Q: The target is an Activator of Hsp90 ATPase-like protein from Chitinophaga, with this sequence: MEGLDEPFMLKFEYKEKPHILEVRPWIQQYKISYKVTVEECEITFEEDEEGQLRAIGDKHVHAGHTVDPQLLQDIARRIQETVNGQ

The starting antibody Fv is: VH: QVQLVESGGGVVRPGRSLRLSCAASGFTSTSNLGNWVRQAPGKGLEWVAYINYNGSDKYYRDSVKGRFTISRDDSKNTLYLQMNSLRTEDTAVYYCARMLIKRTRGGLIIGVKEVWGLGTTVTVSS VL: DIVMTQSPLSLSVTPGEPASISCRSSQSLVLFNGYNALDWYLQKPGHSPQLLIYLASNRYSGVPDRFSGSGSGTEYTLKISRVEAEDVGVYYCMQAYDNRNTFGQGTKLEIK

Co-folded model of the target and the binder:
């Protein structure tokens, strides 16, 4: 179970724009959350009932700025792949 | 197997300080979550403080926030509770409890308070 | 903070008879992953607390199968199918929904 708490980097392109994102795990008693700053918004990902990572909360908005939901899905998939590959 | 031993309790006057220690012995994971839980004489269990695996998250019950500080030293496998500005209502047996973390498929964390110490008594009286 | 309310606060049971303890929370304990974040502990006289049930219904290792937990949302129940003398002590529910855990008041179980 070592390394569950270690931050890691995602490096990828989305719609021809490069992204370099730090993913920070937050371990709680019965869940782990993954926090990522995307376009100056802090986004939290958690596993749903089926074990799929989802961006939680509907306030990934702010200051008039909404993060593309498809980008969030892509980030969730990449987090899942990184965690499961260990 | 894993045992937790608290120390540092005693009898002190209000306004004074004590530091509790909770040393783990036996095999233990490097990833665990720490808690202090107290029990006043004749009363129920009361959670006091929480610290996560690397000390980056700390939470306190409102009645101790600003007075108590939880910390950890992983090189000594020890949890601490620094208790400042003690009050008579802090009189209790203090238990440490550690949650040994298990990861299930899909990343679910199961951390239950499965390991408890024997407790150390803190008495705050005039 | 999430308030946990147990009932009854005291219970006197004839050996071999069933016992039931309820626990109600001031808000839902259902996590986003669907689990009910409610644990049960027993503190025997003169001892530290010990875990009985986690995630509402899972018996911890070594806990006899006469103990069972059920419930969801805001209402939870611990049942003992046949009370034995070793079951004497104080039973606590605890919410594990967040890291600011809170306990119920405790239910003292005694043998008649």
């Amino acid at each position: 179970m070592e390394g569950l708490d270690e931050p890691f980097m995602l490096k990828f392109e989305y719609k021809e724009k490069p992204h370099i994102l730090e993913v920070r795990p937050w371990i709680q008693q019965y869940k782990i959350s993954y926090k990522v700053t995307v376009e100056e918004c802090e986004i939290t990902f958690e596993e749903d009932e089926e074990g799929q990572l989802r961006a939680i909360g509907d306030k990934h908005v702010h200051a008039g700025h909404t993060v593309d939901p498809q980008l969030l899905q892509d980030i969730a998939r990449r987090i899942q792949e990184t965690v499961n590959g260990q | 197997q894993v045992q937790l031993v608290e120390s540092g309790g005693g009898v002190v006057r209000p306004g004074r300080s004590l530091r509790l220690s909770c040393a783990a012995s036996g095999f233990t994971s490097t990833s665990n979550l720490g808690n202090w839980v107290r029990q006043a004489p004749g009363k129920g269990l009361e959670w006091v403080a929480y610290i996560n695996y690397n000390g980056s998250d700390k939470y306190y019950r409102d009645s101790v926030k600003g007075r108590f500080t939880i910390s950890r030293d992983d090189s000594k496998n020890t949890l601490y509770l620094q208790m400042n500005s003690l009050r008579t209502e802090d009189t209790a047996v203090y238990y440490c409890a550690r949650m040994l973390i298990k990861r299930t498929r899909g990343g679910l964390i199961i951390g239950v308070k499965e390991v408890w110490g024997l407790g150390t008594t803190v008495t705050v009286s005039s | 903070d999430i308030v946990m309310t147990q009932s009854p606060l005291s219970l006197s049971v004839t050996p071999g008879e069933p016992a039931s303890i309820s626990c109600r929370s001031s808000q839902s304990l259902v996590l986003f992953n669907g689990y009910n974040a409610l644990d049960w502990y027993l503190q025997k006289p003169g001892h530290s607390p010990q875990l009985l049930i986690y995630l509402a219904s899972n018996r911890y290792s070594g806990v006899p199968d006469r103990f069972s937990g059920s419930g969801s949302g805001t209402e939870y129940t611990l049942k003992i199918s046949r009370v034995e003398a070793e079951d004497v002590g104080v039973y606590y529910c605890m919410q594990a929904y967040d890291n600011r855990n809170t306990f119920g008041q405790g239910t003292k179980l005694e043998i008649k």

A: Every structure and outcome here is a computed prediction, not a measurement.

Q: Round 1 is H:R103W, with H: and L: marking the heavy and light chains, each numbered sequentially, and target residues unprefixed. How well does it bind?

A: Probably far less well than the start, which remains the baseline. H:R103 in CDR-H3 rests against the target's L4, while the tryptophan cannot be placed reliably. A broad, rigid ring may fit poorly where a flexible, charged chain lies.

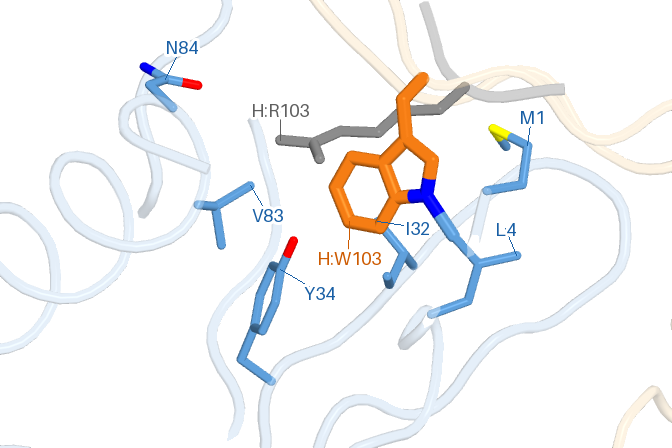
H:R103W near target L4, I32 and V83, with the old side chain gray, the new one orange and target residues blue. Each close-up shows one of several predicted models, with close polar atoms joined by dashes; a bond that most other predictions lack is treated as absent in the text.

Q: Does L:F32Y improve binding?

A: No, predicted binding is worse. L:F32 in CDR-L1 lies against the acidic strand E46, E47 and D48, plus R54 and I56. Tyrosine adds only a hydroxyl, which may be hard to accommodate, but its position is too uncertain to tell.

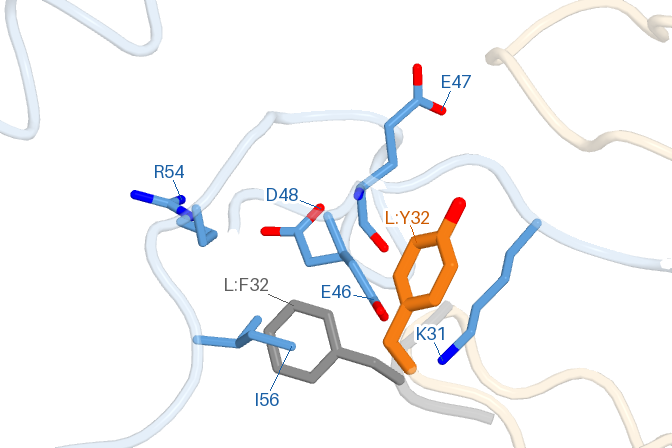
L:F32Y laid onto the earlier design's pose, near target E46, D48 and I56.

Q: Compared with the baseline, does L:F32S bind better?

A: No, predicted binding declines. Serine has no dependable placement, and is presumably too short to cover the surface that phenylalanine reaches.

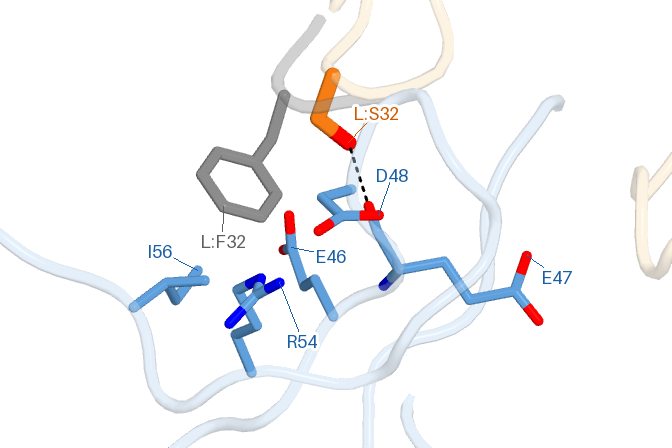
L:F32S beside target E46, E47, D48, R54 and I56.

Q: True or false: H:Y53F together with L:F32S strengthens binding.

A: False; binding is expected to weaken. H:Y53 in CDR-H2 contacts D5 and I27, and phenylalanine removes its hydroxyl. Neither new residue is placed with confidence. Since L:F32S alone already hurts, the effect of H:Y53F remains unknown.

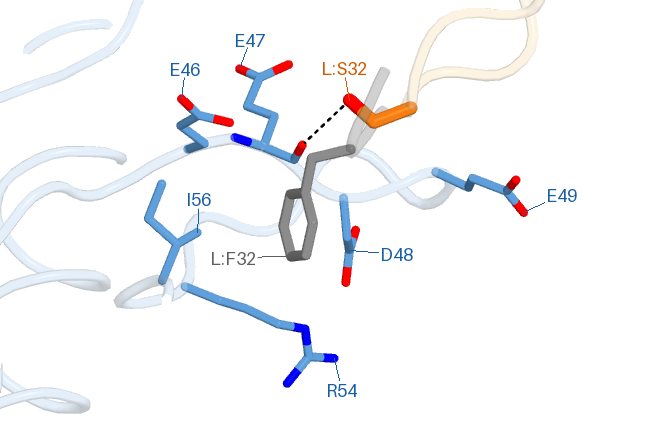
L:F32S from the paired mutations, near target E46, E49 and I56.

Q: Does H:M99Q give the target a stronger partner?

A: No, a roughly equivalent one is predicted, so methionine stays. H:M99 in CDR-H3 sits against Q29, which glutamine only grazes. The contacts of H:R103 with L4 and H:I110 with Y30 also disappear. The contacts don't explain why these losses cost so little.

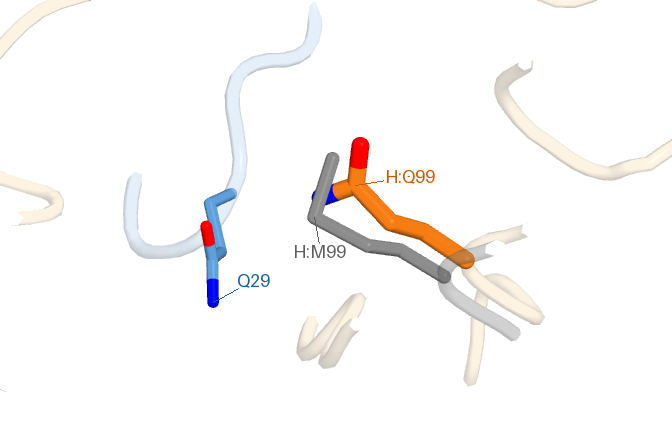
H:M99Q beside target Q29.

Q: Is H:R103Y with L:A37W likely to harm binding?

A: Yes, it is predicted to be very harmful. H:R103 touches L4, and L:A37 in CDR-L1 just brushes Y30; neither replacement has a reliable position. The result echoes the earlier ring at H:103, but crowding near Y30 could also contribute.

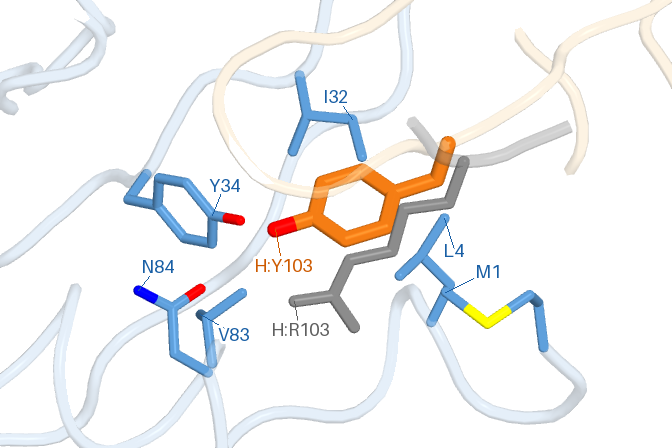
H:R103Y near target L4, I32 and V83.

Q: After H:G106R, how well does the antibody bind?

A: Probably better than before, and this becomes the baseline. The CDR-H3 position only skims E47, before and after. Elsewhere, H:S56 gains contact with W26, and L:D39 loses its hydrogen bond to Q29. Positive charge may suit the nearby acidic strand, or replacing glycine may stiffen the loop, but no salt bridge appears.

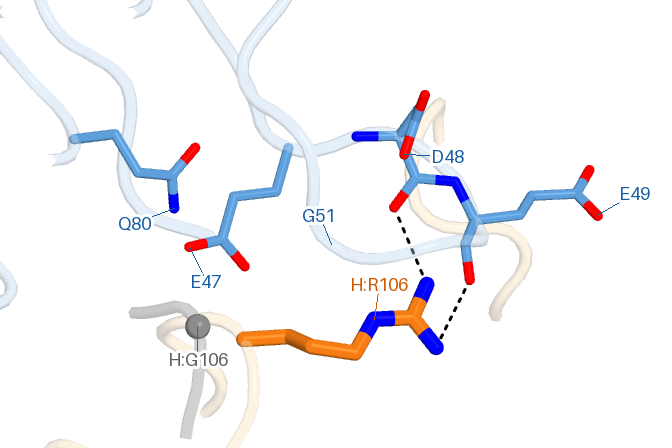
H:G106R near target E47, D48 and E49.

Q: Does L:F32S improve binding on this new baseline?

A: No, it makes predicted binding far worse. Phenylalanine still covers the acidic strand, R54 and I56, and serine again cannot be located confidently. H:R106 apparently does not make up for losing that packing.

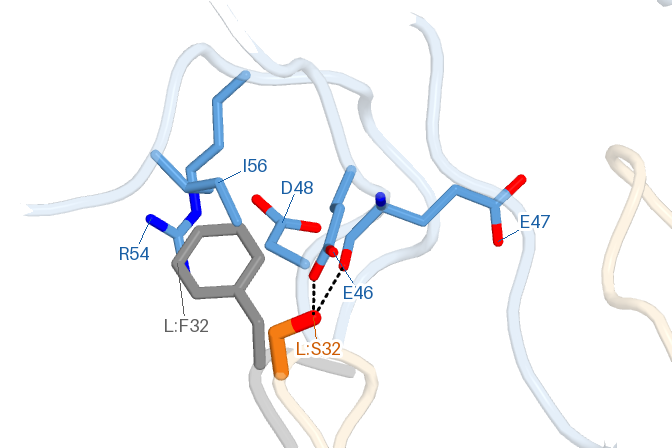
L:F32S with target E46, E47, D48, R54 and I56.

Q: Against the baseline, does L:D39F bind better?

A: No, modelled binding declines sharply. L:D39 in CDR-L1 both touches and hydrogen-bonds to Y30, in a target loop. Phenylalanine, whose placement is unresolved, cannot make that bond and may also crowd the tyrosine.

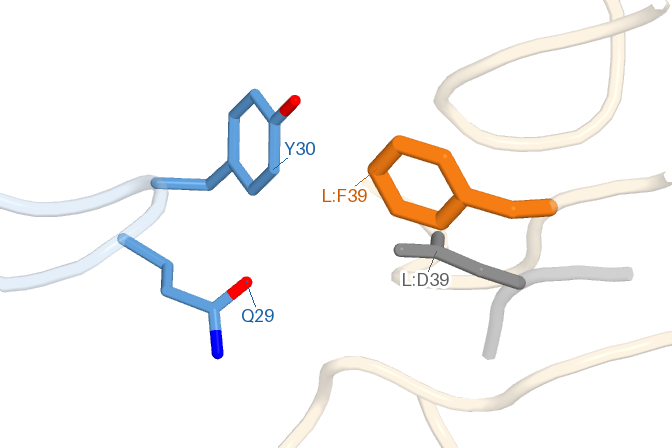
L:D39F beside target Q29 and Y30.

Q: True or false: L:D39V strengthens binding.

A: False; predicted binding gets much weaker, again without a trustworthy pose. Valine is close to aspartate in size, so bulk alone seems an unlikely explanation. Both replacements remove the carboxylate, suggesting that its charge or its bond to Y30 matters.

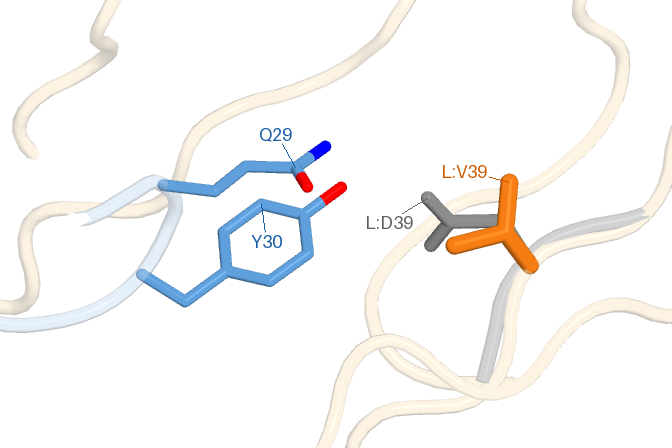
L:D39V laid onto the earlier design's pose, beside target Q29 and Y30.

Q: Does L:G34H make the antibody a stronger partner?

A: No, a far weaker one is expected. L:G34 in CDR-L1 lightly touches E49, and the histidine's position is uncertain. The loop may need glycine's small size or backbone freedom, though the contacts don't settle this.

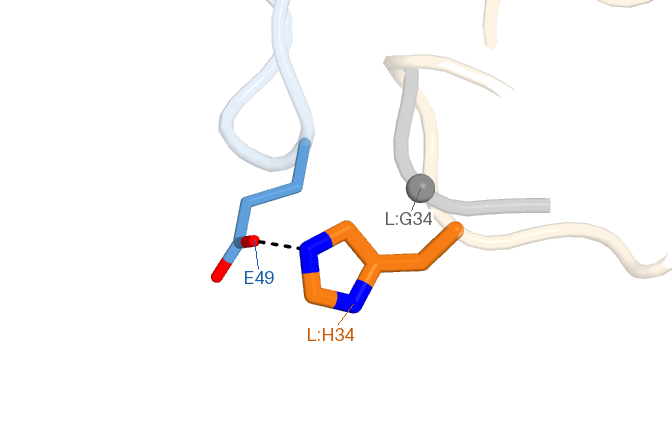
L:G34H beside target E49.

Q: Is L:F32H likely to be harmful?

A: Yes, the predicted loss is large. Histidine has no reliable placement where phenylalanine meets the acidic strand, R54 and I56. It is smaller, more polar and usually uncharged, and as with tyrosine, simply having a ring seems insufficient.

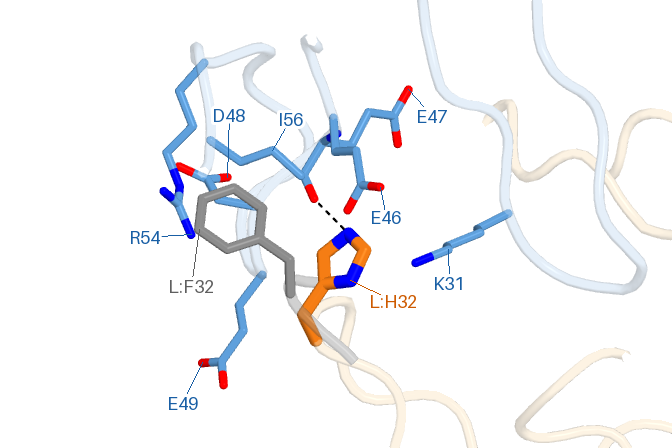
L:F32H near target E46, D48, R54 and I56.

Q: After L:F32R and L:N99D together, how well does it bind?

A: Probably better than before, so both join H:G106R in the baseline. L:R32 keeps contact with E46 and I56, giving up the packing against E47, D48 and R54. It adds a salt bridge to E46 and a backbone-to-backbone hydrogen bond with E49. Arginine's long stem may replace some of the ring's packing while its charge complements the strand.

In CDR-L3, L:N99 scarcely reaches Q28, whereas L:D99 sits against it and forms a hydrogen bond. Neither mutation appears alone, so the credit belongs to the pair.

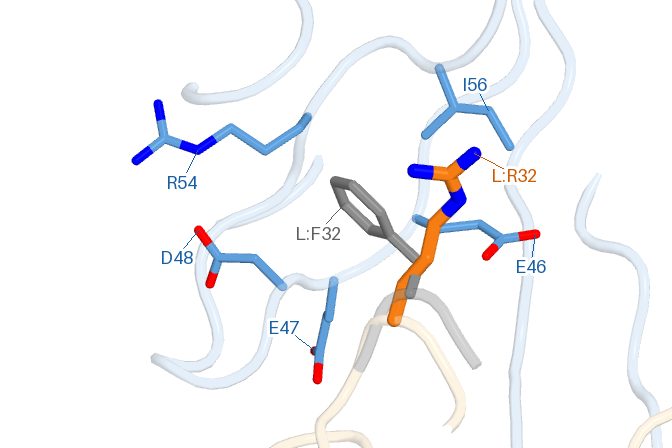
L:F32R beside target E46, E47, D48, R54 and I56.

Q: Does H:R103L improve binding?

A: No, predicted binding is worse, and arginine stays. In this baseline it contacts L4 and hydrogen-bonds to the backbone of V83, in a helix. Leucine merely brushes M1, L4, I27 and K31.

The pose shifts too. H:I101 meets Q29 and H:R106 forms a salt bridge with E47, but H:I109 leaves I32, and the hydrogen bonds from H:Y53 to the P25 backbone and from H:G111 to the Q29 backbone vanish. Together with the aromatic variants, this suggests H:103 needs arginine's reach and hydrogen-bonding tip.

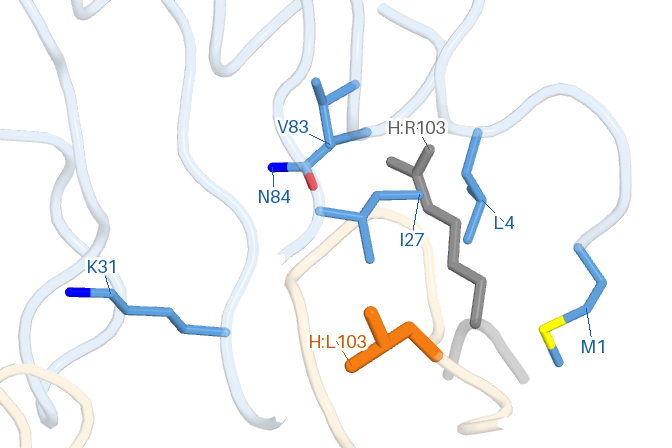
H:R103L near target M1, L4, I27, K31 and V83.

Q: Compared with the baseline, does H:L108R bind better?

A: Yes, predicted binding improves, and the mutation is kept. Neither residue at this CDR-H3 position holds a steady target contact, but the pose moves. H:Y53 gains a hydrogen bond to D5, H:R103 gains one to the Q28 backbone, and H:I101 meets Y30. Meanwhile H:Y53 loses its bond to the P25 backbone, H:M99 leaves Q29 and H:I109 leaves I32. The benefit may be indirect, through loop shape or attraction to the acidic surface.

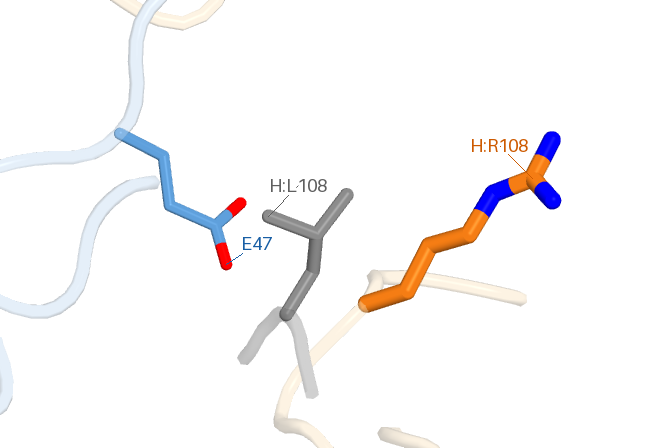
H:L108R with target E47.

Q: Which design ranks best overall?

A: The one carrying H:G106R, H:L108R, L:F32R and L:N99D. It is predicted to bind far better than the start, with moderate confidence in its interface. Its sequence is: VH: QVQLVESGGGVVRPGRSLRLSCAASGFTSTSNLGNWVRQAPGKGLEWVAYINYNGSDKYYRDSVKGRFTISRDDSKNTLYLQMNSLRTEDTAVYYCARMLIKRTRRGRIIGVKEVWGLGTTVTVSS VL: DIVMTQSPLSLSVTPGEPASISCRSSQSLVLRNGYNALDWYLQKPGHSPQLLIYLASNRYSGVPDRFSGSGSGTEYTLKISRVEAEDVGVYYCMQAYDDRNTFGQGTKLEIK

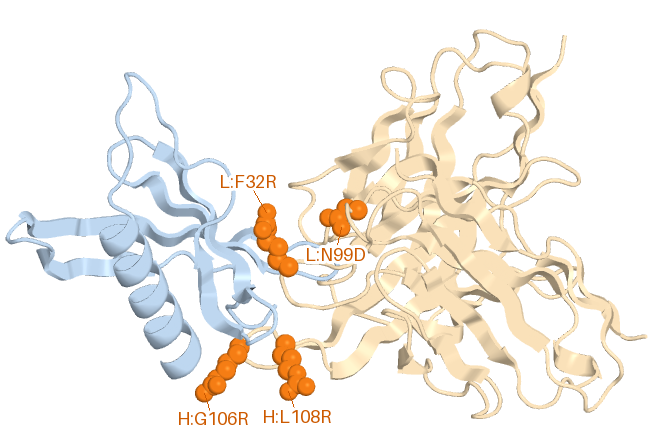
The whole final complex, with the target pale blue, the binder pale orange and the side chains that differ from the start as orange spheres.

Q: What does this target want from a binder?

A: The predictions favor a close hold on the loop from Q28 to Y30. Nonpolar H:I101, H:I109, L:L31, L:L55 and L:A96 surround Y30, while L:D39 hydrogen-bonds to it and L:N33 to its backbone. H:R103 rests on L4 and bonds to the backbone of Q28 and Q29. Nearby, H:Y53 engages D5 and I27, and H:D57 holds W26.

They also favor arginine at H:106 and H:108, and arginine at L:32 paired with aspartate at L:99, which bonds to Q28. General charge complementarity is a plausible reason for the arginines, although the final model retains no salt bridge, even to E46.

They disfavor rings or leucine at H:103, nonpolar replacements at L:39, histidine at L:34, and serine, histidine or tyrosine at L:32.